The surface this antibody Fv covers is mostly helical. One side is rich in glutamates, the other offers hydrophobic and small polar side chains, and a lysine, an arginine and a short loop lie between them. The target is an acyl carrier protein from Streptosporangiaceae.

Target sequence: MDESRASIAAVISCTVAQVTGRESPREDPHLNLLDDFGVDSLALLEVVEILEKRFQVTIPDEDTGQMRTLGDLMSVLQRLTDPTSLRHR

Starting binder: VH: QVHLQQSGAELLRPGTSVKMSCKASGYDFTDGPIGWTKQRPGHGLEWIGDINPEFGIINYNEKFKGKATLTADKSSSTAYMQFSSLTSEDSAIYYCARNDYYGISSGRDYYWGQGTSVTVSS VL: DIILTQDELSNPVTSGESVSISCRSSKSLEGRLGRQFLNWFLQRPGQSPQLLIYLASNRASGVSDRFSGSGSGTDFTLEISRVKAEDVGVYYCQQDRENPYTFGGGTKLEIK

A model of the two together, with the target as the first chain:
Amino acid sequence: MDESRASIAAVISCTVAQVTGRESPREDPHLNLLDDFGVDSLALLEVVEILEKRFQVTIPDEDTGQMRTLGDLMSVLQRLTDPTSLRHR
Amino acid sequence: QVHLQQSGAELLRPGTSVKMSCKASGYDFTDGPIGWTKQRPGHGLEWIGDINPEFGIINYNEKFKGKATLTADKSSSTAYMQFSSLTSEDSAIYYCARNDYYGISSGRDYYWGQGTSVTVSS
Amino acid sequence: DIILTQDELSNPVTSGESVSISCRSSKSLEGRLGRQFLNWFLQRPGQSPQLLIYLASNRASGVSDRFSGSGSGTDFTLEISRVKAEDVGVYYCQQDRENPYTFGGGTKLEIK
């Protein structure tokens, strides 16, 4: 999963750029989605919807409602794409 | 231009297996999943599953679990589907298809291969 | 599994007429953004399916404006205005809201 963390970060950055029309964000997990990337509530839902299709997962509404940083998105996707977690689903 | 080129028609005996291919060109093969769909006359269209070539994530229609095996080879930009223990019920046309990037693009499309005809006869 | 039901057209259609094709879903196809995960495909004789409409109402690239989609939740409609010979084939609705993705049984369009 550590090797795929970089791939997940790249896909998230590309998706944020698609939704916001801005340059791809730095892949710093501490950056704030709203303050640093302009990802408001509607943009976040769009980012999540795209990521669900690109990763072939369902992101729970609870996780979406708690997302504040790039790292929050990365952590949720790492969990949902982890083969061990897919086994328990 | 996005293009999906499928392998040629197969005539097979019951109890054997087949592996068919779907070679992609005109886009980055690792960008998004490729799906597979079965079409038999009188039975419409049945989605079999999809595979994400970048992350190896595979979703199967439960009906085809154990029957179908999806794989992808990034180096050749080719997706594969293997069917095992063939029966006459497996005689069909099999399509691969790619949904374009889902997002804010106004030009989203589905790109279908030409189909691979499989005939299973005794 | 989500079941999609398509009605048959009762008669062949006269060239130049408008036709409506229905698709009903056993479960809502609405996502959290209100997008409707319902697509329409045309399969012409001897060809692969071709996307016409995605997300219930958006025309795919290169598709004539004679095609329009509408509906939400469980009830969806494809409208074809000024039907032409090139529109002959089978129209399928398909949902990609949840696994397994499923197709309607198809609606055959014939021109007299």

Every structure and binding effect here is computed rather than measured. Numbering runs sequentially along each chain. Binder residues carry a VH or VL label, and unlabelled ones belong to the target. Each mutant is built on and compared with the working design, the best so far.

## A phenylalanine and an arginine

Could VH F55L with VL R32F tighten the binder's hold? No, the predicted hold is far looser. VH Phe55 ordinarily rests against Ser7, Ile8 and the target's own Phe55, while VL Arg32 forms salt bridges with Glu52 and Asp61 and hydrogen-bonds to the Ile59 backbone. Phenylalanine cannot replace those polar links, a plausible cost, though the mutant has no reliable pose to inspect.

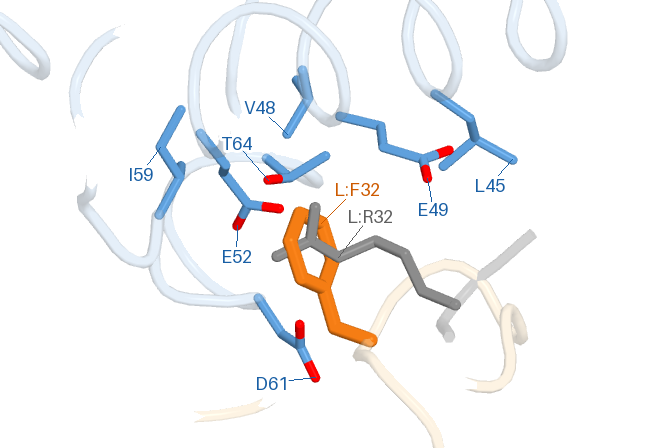
VL R32F near Glu52, Ile59 and Asp61, with the old side chain gray, the new one orange and target residues blue. In every panel, a dashed line is a polar contact in that particular model; some don't hold up in repeat predictions, and the text doesn't count them.

## Three packing residues

Would VH F55H/Y102L with VL L33F be a step backward? Yes, predicted binding worsens sharply. Besides VH Phe55, this alters VH Tyr102, which lies against Ile50 and Lys53, and VL Leu33, which meets Leu45, Glu46 and Glu49. No convincing complex emerges, so blame cannot be assigned.

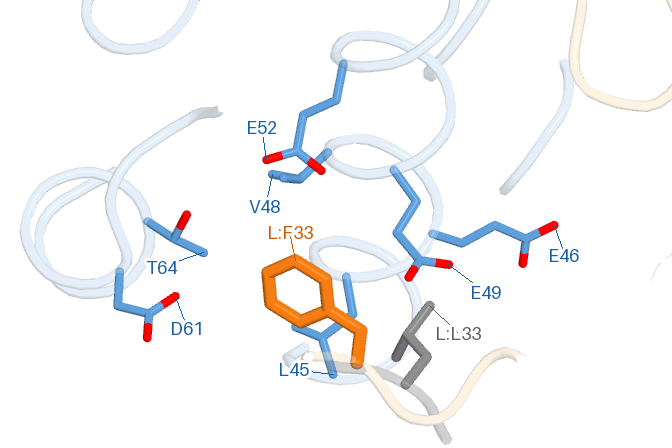
VL L33F beside Leu45, Glu46 and Glu49.

## A histidine in CDR-L3

How does VL N99H rate as a modification? Beneficial, by prediction, and it joins the working design. Neither asparagine nor histidine touches the target consistently here, so the contacts leave the gain unexplained.

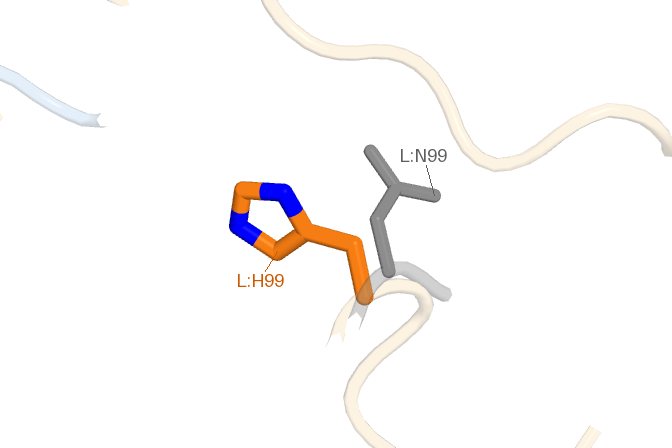
VL N99H, with no target residue close enough to draw.

## Three aromatic positions

What impact does VH F55I/Y102N with VL F37H have? Negative, the prediction says. VH Ile55 reaches Phe55 and Thr81 but loses Ser7 and Ile8, and VH Asn102 leaves Ile50, only grazing Gln18. VL His37 hydrogen-bonds to Glu49 but drops the phenylalanine's contact with Lys53. Lost packing probably outweighs the new bond.

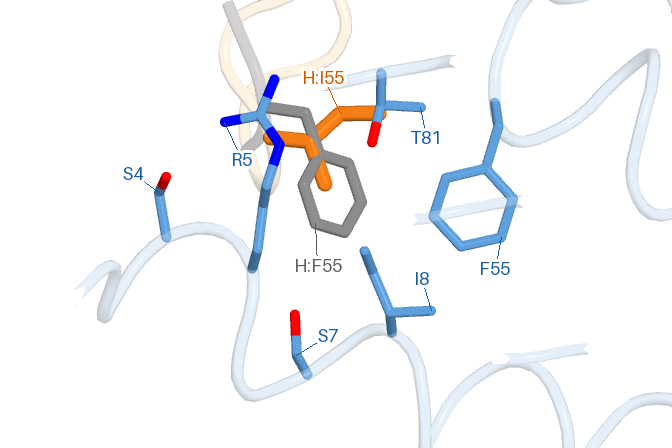
VH F55I near Ser7, Ile8, Phe55 and Thr81.

## Tryptophan in CDR-L1

Is the VL F37W mutant a stronger binder? No, it is expected to bind about as well. The larger ring sits against Glu49 and Lys53 just as the smaller one does, and the swap is not kept.

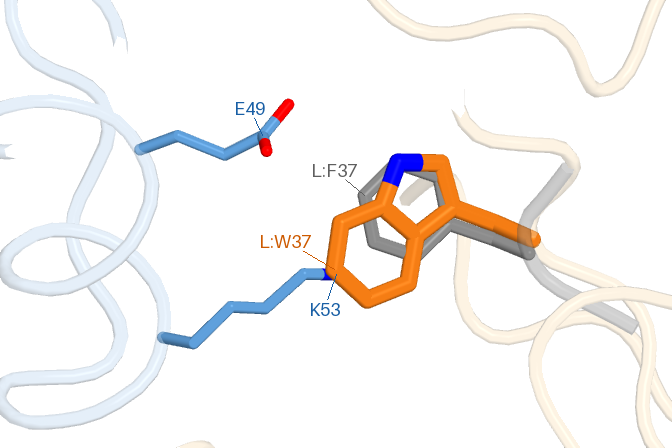
VL F37W beside Glu49 and Lys53.

## Across CDR-H1 and CDR-H2

What does VH D31S/P33N/F55K do to binding strength? The computed strength falls steeply, and the pose becomes uncertain. In the working design, VH Asp31 pairs with Arg54 and VH Pro33 leans on Gln56. Removing that acid and proline while putting a charge at the largely hydrophobic VH Phe55 site may be too much at once.

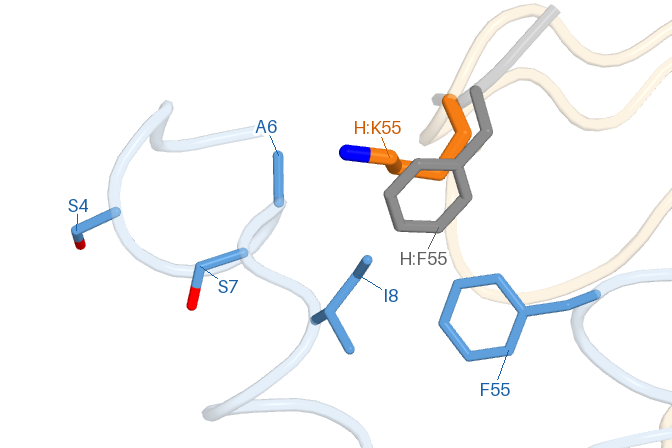
VH F55K near Ser7, Ile8 and Phe55.

## Around Lys53

Could VL F37P/D96Q give a tighter hold? No, the modelled hold is looser. VL Gln96 preserves the backbone hydrogen bond to Lys53, but VL Pro37 has no lasting contact where the ring met Glu49 and Lys53. The missing ring is the likelier cause.

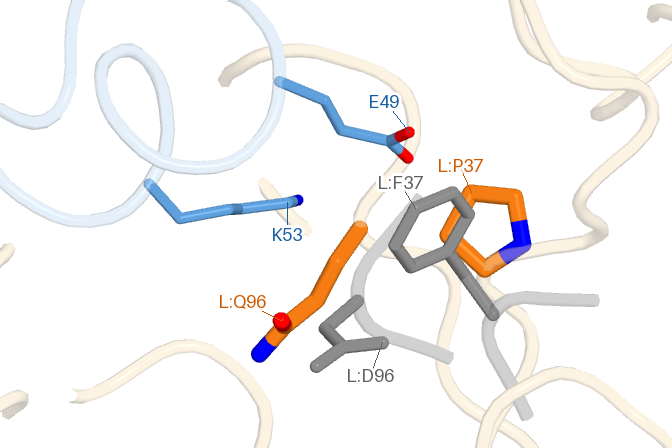
VL F37P/D96Q with Glu49 and Lys53.

## Two heavy-chain loops

Would VH F55L/I57P/Y102R set the binder back? No, the prediction is more like standing still, so the working design stays. VH Leu55 retains the phenylalanine's partners and adds Ser4. VH Pro57 trades Phe55, Gln56 and Thr81 for Val57 and Leu86, while VH Arg102 gives up Ile50 and hydrogen-bonds through its backbone to Gln18. Gains and losses may cancel.

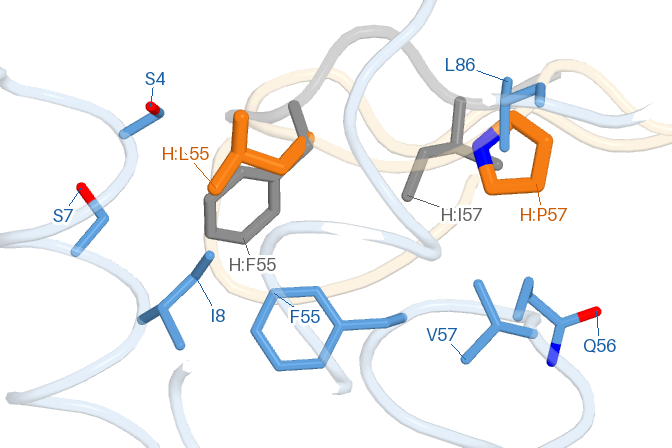
VH F55L/I57P near Ser7, Ile8, Phe55, Val57 and Leu86.

## CDR-H3 and CDR-L1

How does VH G103I/I104P with VL L33V rate? Highly beneficial, by prediction, and all three swaps carry forward. VH Ile103 packs against Arg54, which glycine hardly reached, and VH Pro104 settles on Gln18 where isoleucine met Cys14 and Arg54. VL Val33 keeps Leu45 and Glu46 and adds Leu42, while VL Arg32 gains Val48 and Glu49. A stiffer CDR-H3 and snugger hydrophobic fit could both help, but no swap is tested alone.

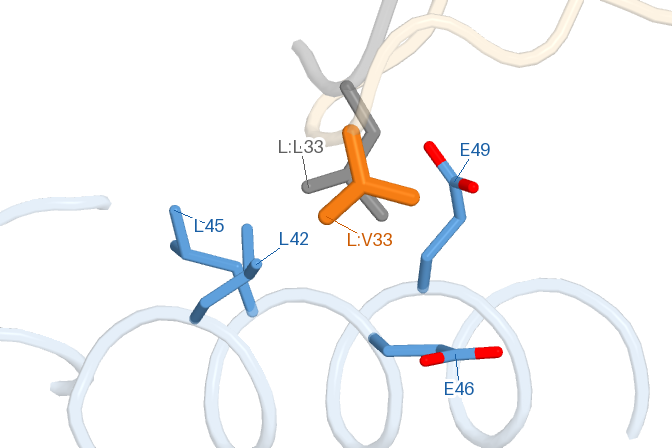
VL L33V among Leu42, Leu45 and Glu46.

## An isoleucine and an amide

How would you describe the impact of VH F55I with VL D96N? Negative, in the model. VL Asn96 maintains the backbone bond to Lys53, though without the aspartate's charge. VH Ile55 again exchanges Ser7 and Ile8 for Thr81, suggesting that a side chain branched near its backbone covers this patch poorly.

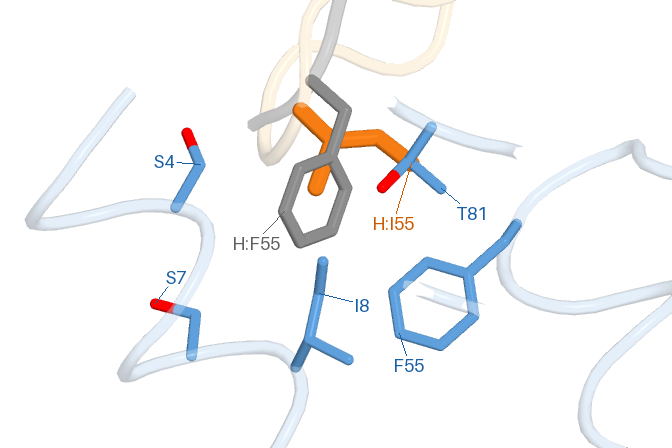
VH F55I with Ser7, Ile8, Phe55 and Thr81.

## Two arginines and an alanine

Is VH P33R/Y102R with VL V33A a stronger binder? No, it is predicted to be far weaker, with no dependable pose. The swaps replace residues touching Gln56, Ile50, Lys53 and the Leu42/Leu45 patch. An earlier mutant tolerated VH Arg102, so suspicion leans toward the bulky arginine at VH 33 or the shortened side chain at VL 33.

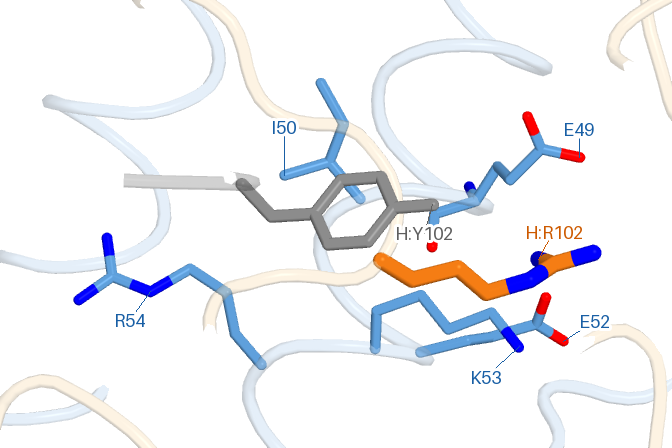
VH Y102R laid onto the earlier design's pose, near Ile50, Lys53 and Arg54.

## Heavy-chain charges

What happens to binding strength with VH D31S/E54G/P104R? The computed strength decreases. VH Arg104 finds a salt bridge to Glu46 in place of proline's contact with Gln18. However, VH Ser31 cannot form the salt bridge to Arg54, and VH Gly54 loses the glutamate's hydrogen bond to Ser7. The new charge pair apparently does not cover those losses.

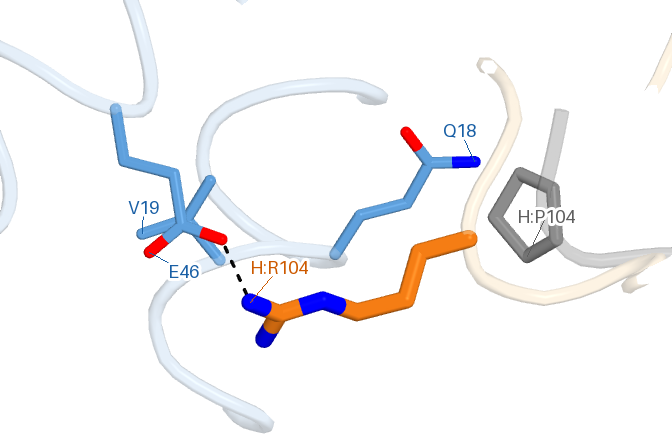
VH P104R near Gln18 and Glu46, with the old binder laid onto the new pose.

## A glutamate and an alanine

Could VH D31E/P104A tighten the hold? No, the expected hold stays similar, and neither swap is kept. VH Glu31 still touches Arg54, although the salt bridge disappears, and VH Ala104 meets Gln18 as proline does. Both positions seem to allow modest changes.

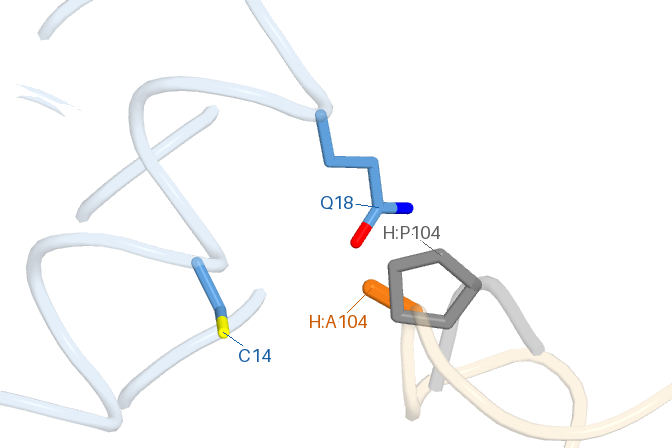
VH P104A beside Cys14 and Gln18.

## A valine and a tryptophan

Would VH I57V with VL F37W be a step backward? No, it is a predicted step forward and becomes the working design. VH Val57 adds Gln56 to its contacts with Val57 and Thr81. VL Trp37 keeps its packing and now hydrogen-bonds to Glu49, which phenylalanine cannot do. Tryptophan alone was neutral in an earlier design, so the gain could reflect the valine, the changed surroundings or both.

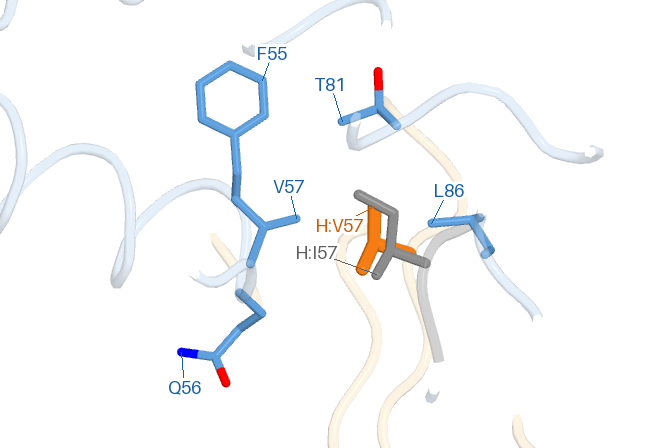
VH I57V near Gln56, Val57 and Thr81.

## CDR-H2 and CDR-L3

How does VH F55L with VL D96N/Y101A rate? Very harmful, according to the prediction. VH Phe55 by now spans Ser7, Ile8, Val11, Phe55 and Thr81, whereas leucine reaches only Ser7 and Phe55. VL Asn96 keeps its backbone bond, but VL Ala101 lacks the tyrosine's hydrogen bond to Gln56. Since an earlier mutant tolerated the leucine, the VL swaps may well contribute.

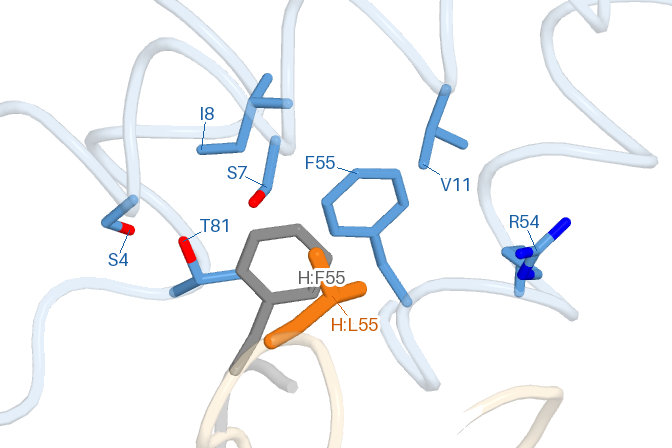
VH F55L near Ser7, Ile8, Val11, Phe55 and Thr81.

## Three charged positions

What impact does VH E54T with VL R32I/R97E have? A strongly negative one, by prediction. VL Ile32 touches only Leu45, forfeiting the arginine's salt bridges to Glu52 and Asp61 and its hydrogen bonds. That looks like the main cost, though VH Thr54 also loses the bond to Ser7. VL 97 merely brushes Lys53 with either charge.

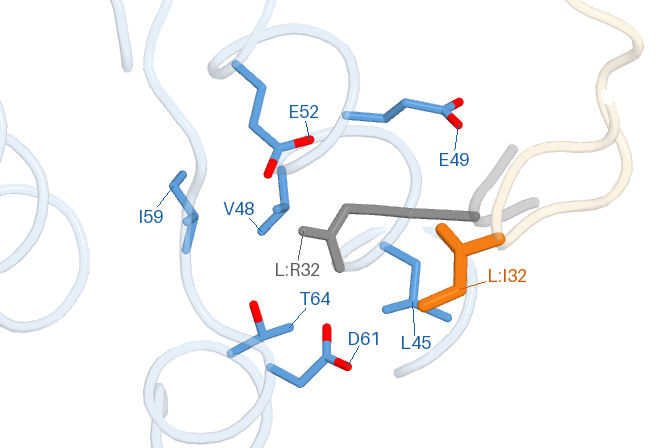
VL R32I near Leu45, Glu52, Ile59 and Asp61.

## A glutamine and a lysine

Is VH E54Q with VL R97K a stronger binder? No, modelled binding is about the same, and the working design stands. VH Gln54 still hydrogen-bonds to Ser7, suggesting that this contact needs no charge. VL Lys97, like arginine, scarcely meets Lys53.

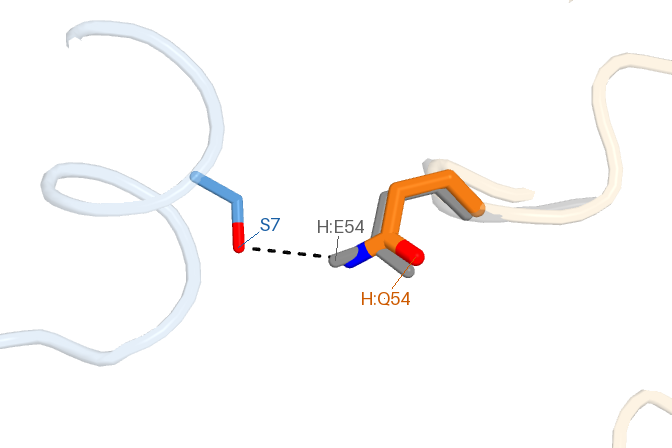
VH E54Q beside Ser7.

## Around Arg54 and Gln56

How does VH P33N/F55I with VL H99S affect binding strength? The predicted strength drops. VH Asn33 replaces proline's packing against Arg54 and Gln56 with a hydrogen bond to the Arg54 backbone. VH Ile55 touches only Phe55, and VL Ser99 loses a bond that histidine now makes to Gln56. Any of these could contribute.

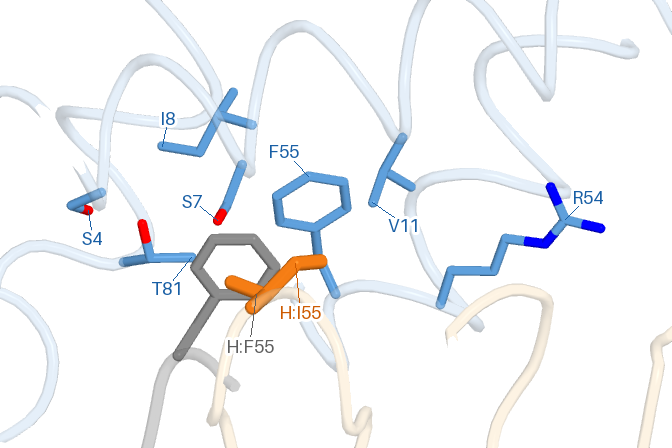
VH F55I near Ser7, Ile8, Val11, Phe55 and Thr81.

## What this target wants

The best design carries VH I57V/G103I/I104P and VL L33V/F37W/N99H. It is predicted to bind far better than the start, with a confidently modelled interface.

Final binder: VH: QVHLQQSGAELLRPGTSVKMSCKASGYDFTDGPIGWTKQRPGHGLEWIGDINPEFGVINYNEKFKGKATLTADKSSSTAYMQFSSLTSEDSAIYYCARNDYYIPSSGRDYYWGQGTSVTVSS VL: DIILTQDELSNPVTSGESVSISCRSSKSLEGRVGRQWLNWFLQRPGQSPQLLIYLASNRASGVSDRFSGSGSGTDFTLEISRVKAEDVGVYYCQQDREHPYTFGGGTKLEIK

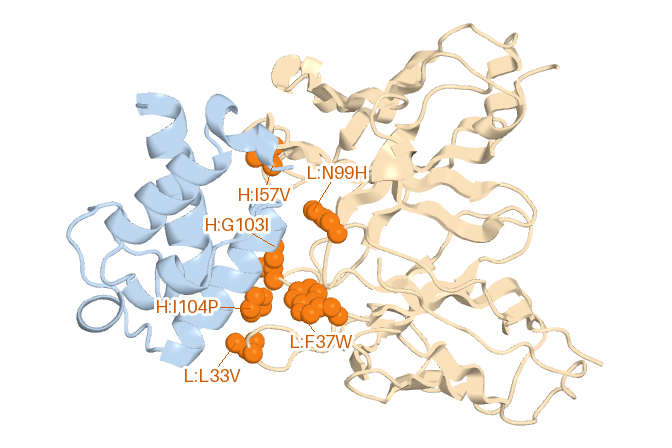
The final complex, with the target pale blue, the binder pale orange and side chains that differ from the start as orange spheres.

On the acidic side, the predictions favor arginines at VL 32, facing Glu52 and Asp61, and at the untested VL 35, facing Glu46 and Glu49. They also favor a large aromatic at VL 37 and a compact valine at VL 33 against Leu42 and Leu45.

Across the rest of the site, the preferred arrangement has phenylalanine at VH 55 over Ile8, Val11 and Phe55, valine at VH 57, and tyrosine, isoleucine and proline at VH 102 to 104. Polar partners complete it: aspartate at VH 31 for Arg54, glutamate or glutamine at VH 54 for Ser7, and VL His99 and Tyr101 for Gln56.

The predictions argue against hydrophobic replacements for VL Arg32, isoleucine at VH 55, and replacing VH Pro33 or VL Asp96. Those swaps all came with others, so each warning remains an inference.